Target: DUF370 domain-containing protein from Eubacteriales.

Target sequence: MYLHLGQDVIVHTDSILGIYDMDTATWSKHTRAFMSAMERSGNVVPLFEDLPKSCILCEEGGVPTLYLSQLSTATLLKRSGQTIPE

Starting minibinder: SDYASVYVEVTIVGGEVDDLRLIVDRNGVTYEASGDDLNVLELNFLIFNALSPEDTEEEAERKVRRVARRRYGSRVSDDDITVIVRRRRHHQ

In silico complex, binder last:
């Protein structure tokens, strides 16, 4: 089953480790440390040029990818209840 | 060839998760969440976001096991995961 993240990017739902709201005013030190490390390693994929509303952490074959989307976590959750043709 | 054990200590103050101490042992090398290892930082991030202050120790352990097994697969044994929950009332 697949989830559309925006900008025609589609991922398999089995690869999703988590979907997180970026509009939260306070991020823990754990989130900031992880996000910085992902940026330094080149593993962040912004899907839009504007400020993102959500991030989607995916992992395939031990390689993490963090997608930044303008779609809200609510929108992504609603889409995740729908089947995407393969 | 890759072995992992996971130790997690969660501190809850005033009904909120206040802090998390994560120690991972992989292939005989110990990592703490304050390091630069992306895999440890990712695991720490995933665990912190999965835990709830309402979790019992058993519920927290199950969440930690699920996260660790999803990230590391069979390289993490159930016997290698320890979770300790510390609760403290918010000072008035």
């Amino acid at each position: 089953m697949y989830l559309h993240l925006g900008q025609d990017v589609i991922v398999h739902t089995d690869s999703i480790l988590g979907i997180y709201d970026m509009d939260t005013a306070t991020w823990s030190k754990h989130t900031r440390a992880f996000m910085s490390a992902m940026e330094r390693s080149g593993n962040v994929v912004p899907l839009f040029e504007d400020l993102p509303k959500s991030c989607i952490l995916c992992e395939e074959g031990g390689v993490p990818t963090l997608y930044l989307s303008q779609l809200s976590t609510a929108t992504l959750l609603k889409r995740s209840g729908q089947t995407i043709p393969e | 060839s890759d072995y992992a054990s996971v130790y997690v200590e969660v501190t809850i103050v005033g009904g909120e998760v206040d802090d998390l101490r994560l120690i991972v042992d992989r292939n005989g090398v110990t990592y703490e969440a304050s390091g630069d290892d992306l895999n440890v930082l990712e695991l720490n991030f995933l665990i912190f976001n999965a835990l709830s202050p309402e979790d019992t120790e058993e519920e927290a352990e199950r969440k930690v096991r699920r996260v660790a097994r999803r990230r590391y697969g069979s390289r993490v044994s159930d016997d290698d995961i320890t979770v300790i929950v510390r609760r403290r009332r918010h000072h008035q």

All structures, and the effect of every mutation, were inferred from computational predictions rather than measured.

Trial 1, Arg26→Glu, was predicted to improve binding greatly and became the working design. Neither side chain at this position on the binder's second strand made steady contact with the target. Elsewhere, binder Asp19 lost its salt bridge to target Lys29, and binder Glu42 no longer sat near the like-charged target Glu59. Reduced repulsion may have helped, but the contacts did not clearly explain so large a gain.

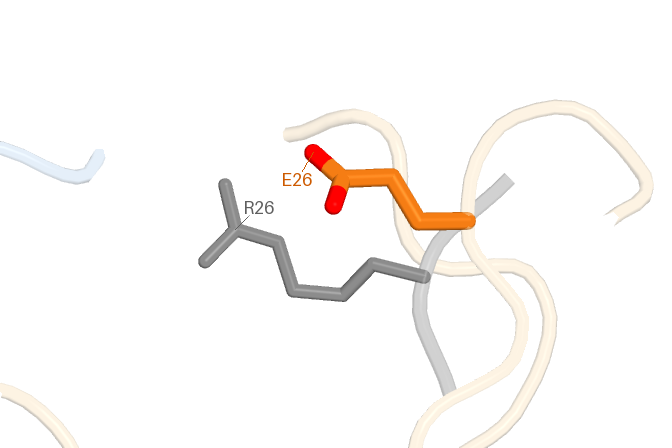
Arg26→Glu, with the old side chain gray and the new one orange; target residues, blue in other close-ups, are too distant to appear. Each close-up shows one of several predicted models, with close polar atoms joined by dashes; the description keeps to bonds found in a majority of the models.

Trial 2, Leu38→Lys/Glu42→Ser, was predicted to impair binding severely. On the binder's first helix, Leu38 had rested against target Phe34, Ala37 and Met38, and Glu42 against target Phe34 and Leu57. The variant could not be placed reliably. A charge and a shorter polar side chain may both have suited this hydrophobic patch poorly.

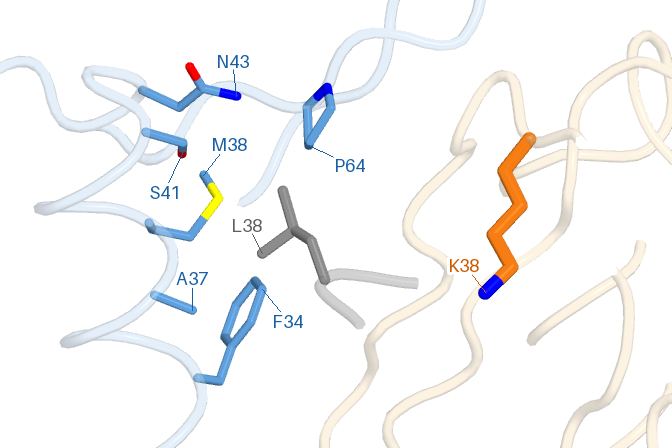
Leu38→Lys, overlaid on the earlier pose beside target Phe34, Ala37 and Met38.

In trial 3, Glu42→Met was expected to leave affinity about the same and was not kept. Methionine retained the contacts with target Phe34 and Leu57 and reached Pro64. The extra nonpolar contact, accompanied by gains and losses elsewhere, brought no clear advantage.

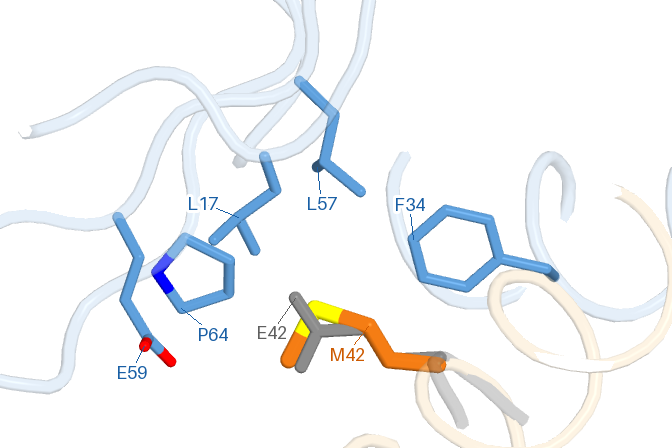
Glu42→Met near target Phe34, Leu57 and Pro64.

The trial 4 variant, Glu42→Leu/Arg75→Ser, was predicted to bind worse. Leucine added target Leu17 to the existing Phe34 and Leu57 contacts, while serine removed a salt bridge between a binder loop and target Glu59. The lost charge pair was a plausible cause, though the mutations were not separated.

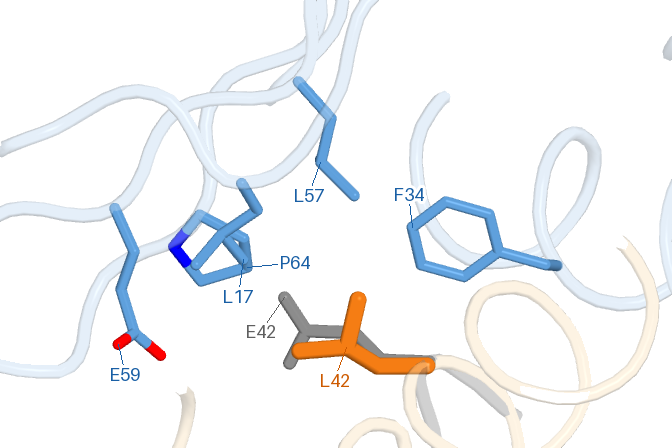
Glu42→Leu near target Leu17, Phe34 and Leu57.

Leu20→Ile, in trial 6's place on the second strand, was not yet involved when trial 5 tested Glu42→Gln/Phe48→Tyr/Arg70→Tyr, which was expected to reduce affinity sharply. Binder Phe48 had lain against target Ser28 and His30, and Arg70, on the binder's second helix, had hydrogen-bonded to the backbone of target Thr13, Asp14 and Ile16. Tyrosine cannot reproduce arginine's array of donors, but without a dependable model of the complex, no single mutation could be blamed.

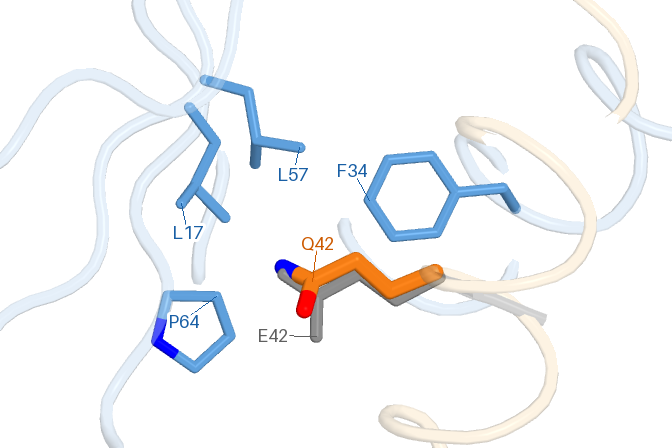
Glu42→Gln near target Leu17, Phe34 and Leu57.

Trial 6, Leu20→Ile, was predicted to impair binding. This second-strand leucine had made no lasting target contact. Isoleucine grazed target His30, and binder Asn44 gained a hydrogen bond to the same histidine. These additions did not explain the decline.

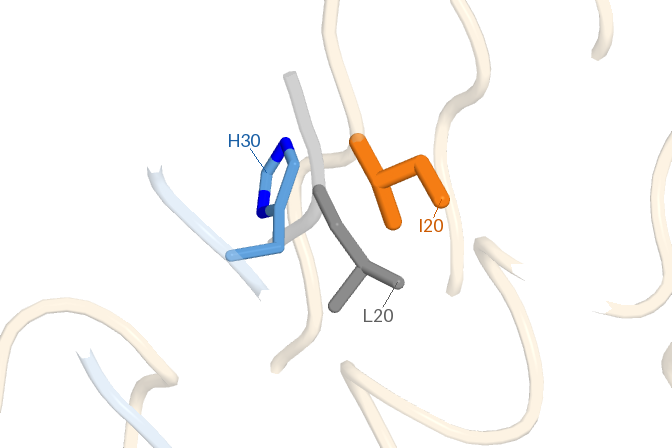
Leu20→Ile beside target His30, with the old binder overlaid on the new pose.

For Phe48→His, in trial 7, predicted binding was essentially unchanged, and the working design kept phenylalanine. Histidine preserved the first helix's packing against target Ser28 and His30 and added a hydrogen bond to Ser28. The site appeared to accept a smaller, more polar ring without rewarding it.

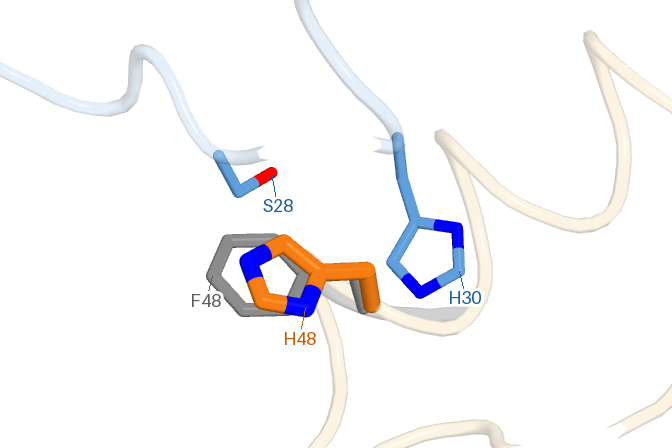
Phe48→His beside target Ser28 and His30.

Trial 8 combined Leu38→Ala/Asn44→Leu/Phe48→Trp, and the variant was predicted to bind far worse. No trustworthy bound arrangement emerged. Alanine would cover less of target Phe34, Ala37 and Met38, leucine would remove a polar group near target His30, and tryptophan might crowd target Ser28 and His30. Any of these could have contributed.

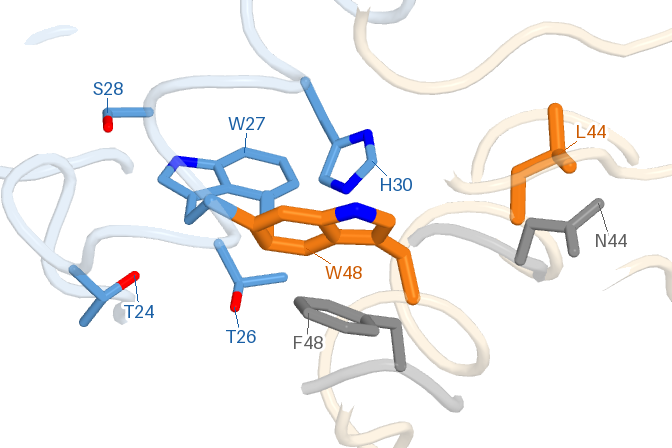
Phe48→Trp and Asn44→Leu near target Trp27, Ser28 and His30.

Leu20→Ile/Glu42→Met, in trial 9, was expected to have little effect on affinity and was set aside. As in the single mutants, Ile20 brushed target His30 and Met42 met target Phe34, Leu57 and Pro64. Because Ile20 alone had been unfavorable, methionine seemed to offset its cost.

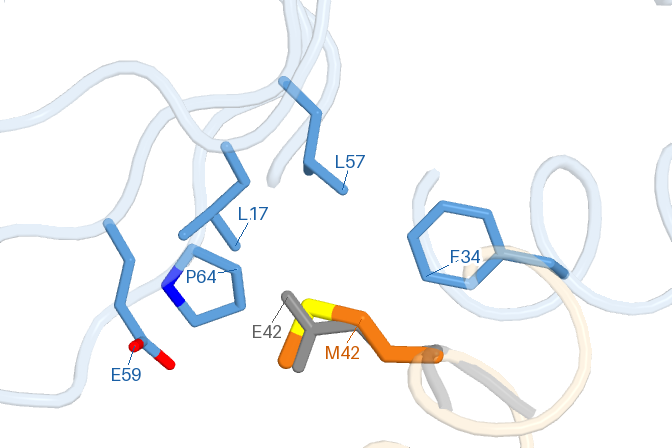
Glu42→Met among target Leu17, Phe34, Leu57 and Pro64.

In trial 10, Leu41→Phe was predicted to impair binding severely. This first-helix leucine had touched target Ala33 and Phe34, and its replacement left the binder's placement uncertain. The larger, rigid ring probably did not fit against the target helix, despite also being hydrophobic.

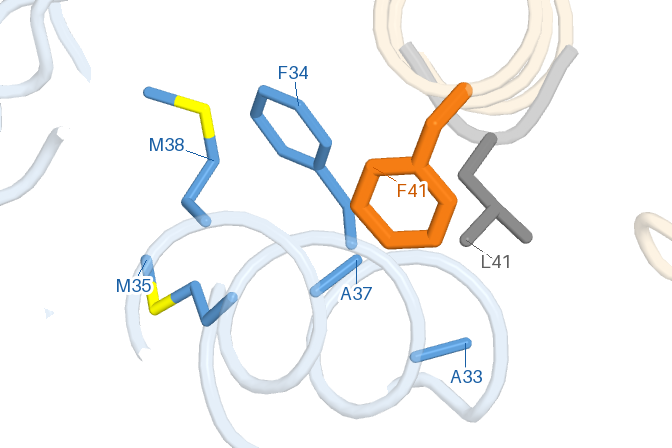
Leu41→Phe, overlaid on the earlier pose beside target Ala33, Phe34 and Ala37.

Trial 11, Leu20→Ile/Glu42→Met/Phe45→Asp, was expected to enhance affinity, and all three mutations entered the working design. On the first helix, Phe45 had packed against target Tyr20, Thr31, Phe34 and Leu57. Aspartate instead hydrogen-bonded to target Tyr20 and to both the side chain and backbone of Thr31, while touching His30 and Phe34. Binder Asp19 and Asp36 also formed salt bridges with target Lys29 and Arg40, respectively. Only Asp45 distinguished this variant from trial 9, so it accounted for the gain in this background, probably by satisfying polar groups that a phenyl ring could only cover.

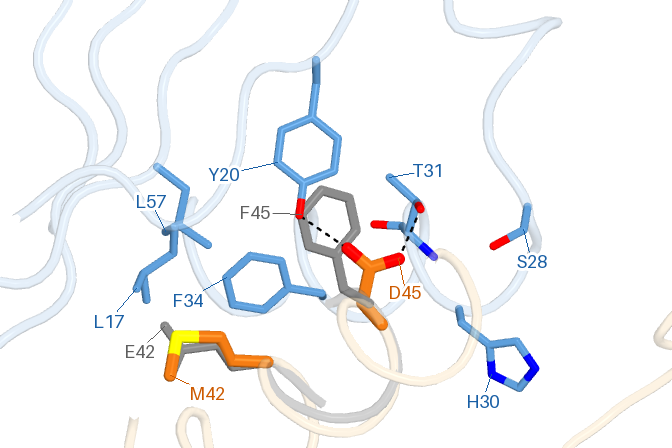
Phe45→Asp and Glu42→Met with target Tyr20, Thr31, Phe34 and Leu57.

Arg71→Lys, in trial 12, made no appreciable difference to predicted binding and was not adopted. Both side chains reached from the second helix to lie against target Glu59 and form a salt bridge, suggesting that either positive residue could serve.

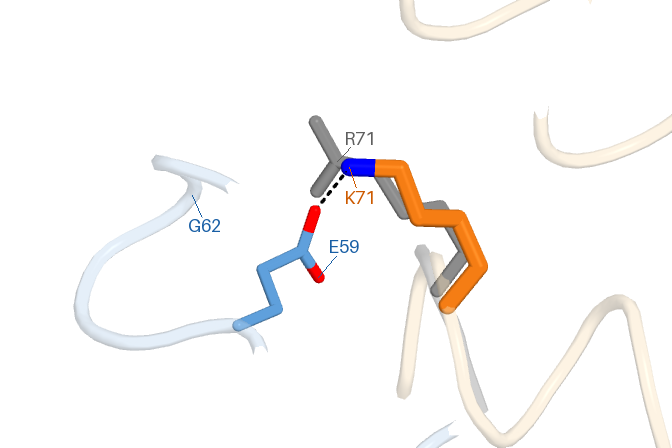
Arg71→Lys near target Glu59 and Gly62.

With Asn44→His/Arg70→Ser, the trial 13 variant was predicted to bind far worse. Binder Asn44 had hydrogen-bonded to target His30, while Arg70 had bonded to the backbone of target Asp14 and Ile16 and leaned on Leu17. Serine was probably too short to replace arginine, and histidine may have fitted poorly, but the modelled complex was too uncertain to tell.

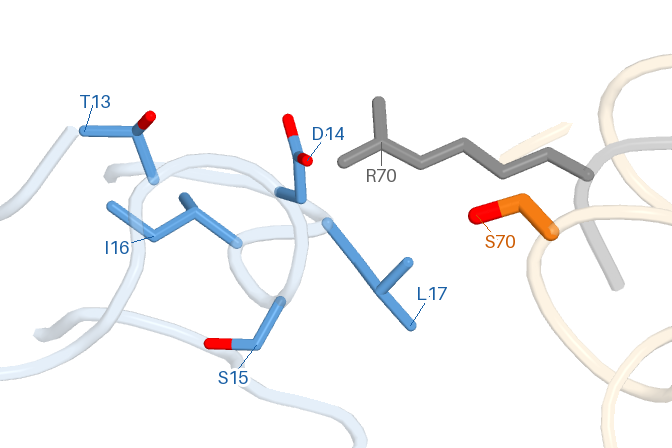
Arg70→Ser near target Asp14, Ile16 and Leu17.

Trial 14, Ala60→Ile, was expected to reduce affinity. Neither residue at this second-helix position consistently touched the target, yet target His30 lost its hydrogen bond with binder Asp19 and its packing with binder Asn44. The added bulk may have acted indirectly by shifting the binder's own structure.

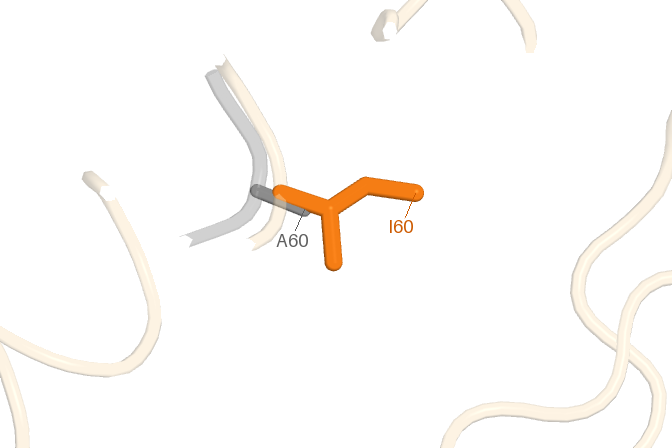
Ala60→Ile, with no target residue near enough to be drawn.

In trial 15, Arg71→Ser was predicted to impair binding. Serine only skimmed target Leu17 and Glu59, and the salt bridge to Glu59 vanished, as did the binder's bridges to target Lys29 and Arg40. Together with the tolerated lysine, this suggested that position 71 needed a long, positive side chain.

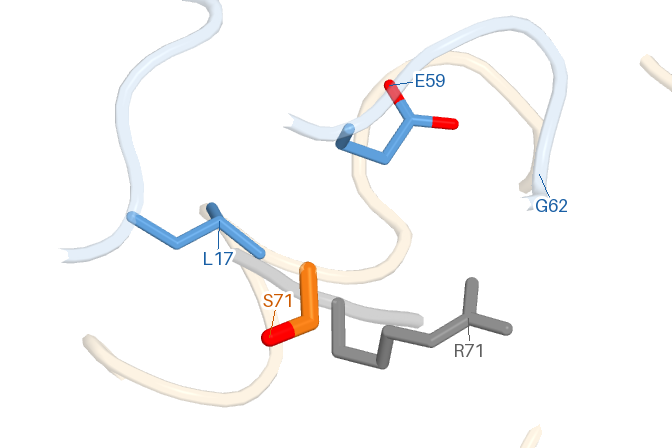
Arg71→Ser near target Leu17 and Glu59.

Leu41→Pro/Asp45→Phe/Arg70→Leu, in trial 16, was expected to reduce affinity greatly. The variant had no well-defined position on the target. Proline could have distorted the first helix where Leu41 met target Phe34. The other two mutations removed the side chains that hydrogen-bonded to target Tyr20, Thr31, Asp14 and Ile16, and the individual costs remained unresolved.

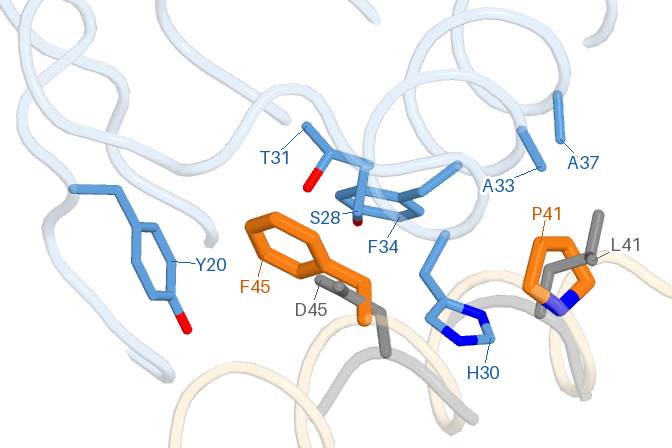
Asp45→Phe and Leu41→Pro near target Tyr20, Thr31 and Phe34.

Trial 17 tested Leu46→Tyr/Phe48→Glu, which was predicted to impair binding severely. From the first helix, Leu46 had contacted target Leu17, and Phe48 had covered target Ser28 and His30. Crowding by tyrosine or replacement of a ring with a charge could have been responsible, but there was no reliable structure to check.

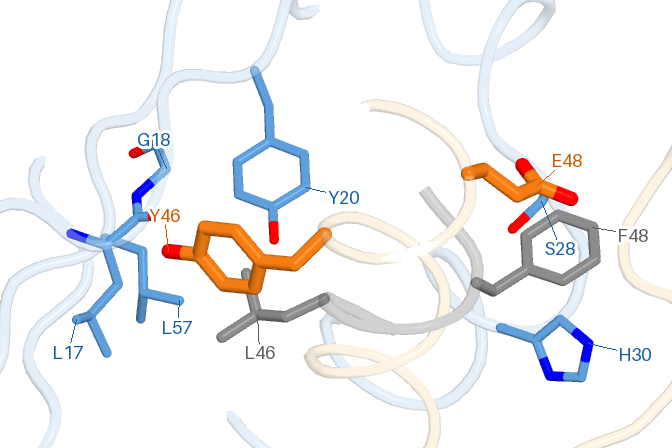
Leu46→Tyr and Phe48→Glu, overlaid on the earlier pose near target Leu17, Ser28 and His30.

The trial 18 variant, Tyr31→Thr/Met42→Leu/Asp45→Phe, was predicted to bind worse. Binder position 31, on the third strand, had no steady target contact before or after, and Leu42 kept methionine's partners while adding target Pro64. Phe45 traded the hydrogen bonds to target Tyr20 and Thr31 for packing. That loss fitted the lesson of trial 11, although the other mutations could have contributed.

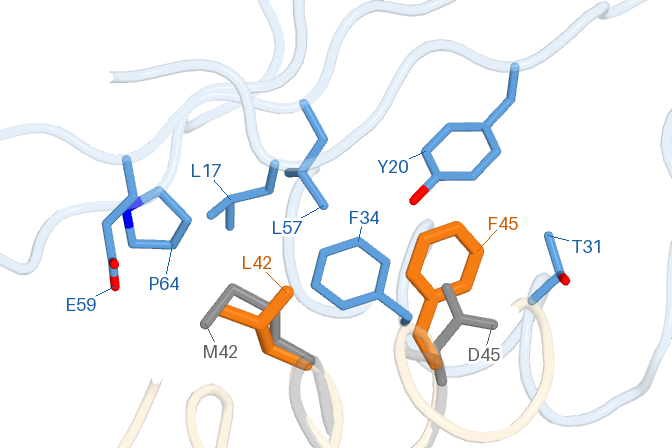
Asp45→Phe and Met42→Leu with target Tyr20, Thr31, Phe34 and Leu57.

Trial 19, Asp25→Glu/Arg71→Lys, was predicted to improve binding, and both mutations joined the working design. Lys71 kept the salt bridge to target Glu59 and now lay against target Leu17. Binder Met42 reached target Pro64 and binder Arg70 bonded to the backbone of target Thr13, while the bridges to target Lys29 and Arg40 were lost. Since Lys71 alone had been neutral, Glu25 appeared to matter, by itself or with lysine. Neither acid at that second-strand position steadily touched the target, leaving the mechanism unclear.

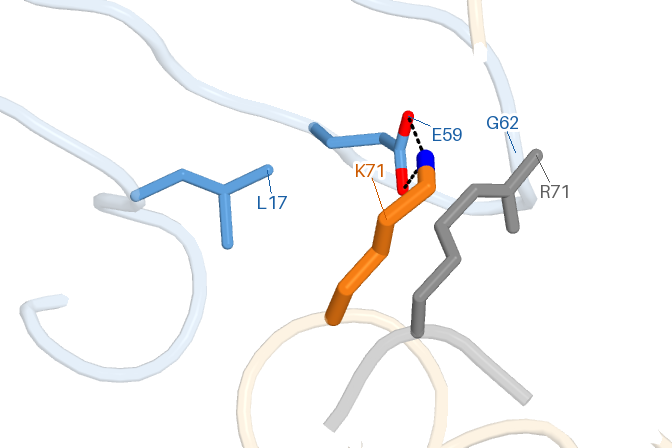
Arg71→Lys near target Leu17, Glu59 and Gly62.

The best design overall came from trial 19. It carried Leu20→Ile/Asp25→Glu/Arg26→Glu/Glu42→Met/Phe45→Asp/Arg71→Lys, had a confidently modelled interface, and was predicted to bind far better than the starting design.

Final sequence: SDYASVYVEVTIVGGEVDDIRLIVEENGVTYEASGDDLNVLMLNDLIFNALSPEDTEEEAERKVRRVARRKYGSRVSDDDITVIVRRRRHHQ

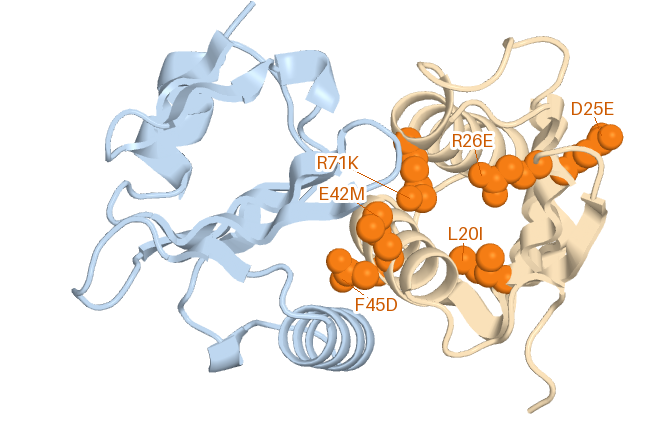
The final complex, with the target pale blue, the binder pale orange and the side chains that differ from the start as orange spheres.

Overall, the predictions favored a binder helix that covered the target's hydrophobic surface while satisfying the polar groups beside it. Binder Leu38, Leu41 and Leu46 supplied aliphatic packing across target Leu17, Phe34, Ala37 and Met38, with methionine acceptable at position 42. Binder position 45 did better with aspartate, accepting hydrogen bonds from target Tyr20 and Thr31, than with phenylalanine. Binder Asn44 and a modest ring at 48, phenylalanine or histidine, suited the area around target Ser28 and His30.

Beyond that helix, the predictions favored keeping binder Arg70 against the target backbone and long, positive side chains at binder positions 71 and 75 near target Glu59, although 70 and 75 were changed only in combinations. Glutamates at binder positions 25 and 26 appeared to help without direct contact. The changes to avoid were added bulk at binder position 41 or 60, a short neutral residue at 71, and combinations that stripped away the leucine packing or the arginine's hydrogen bonds.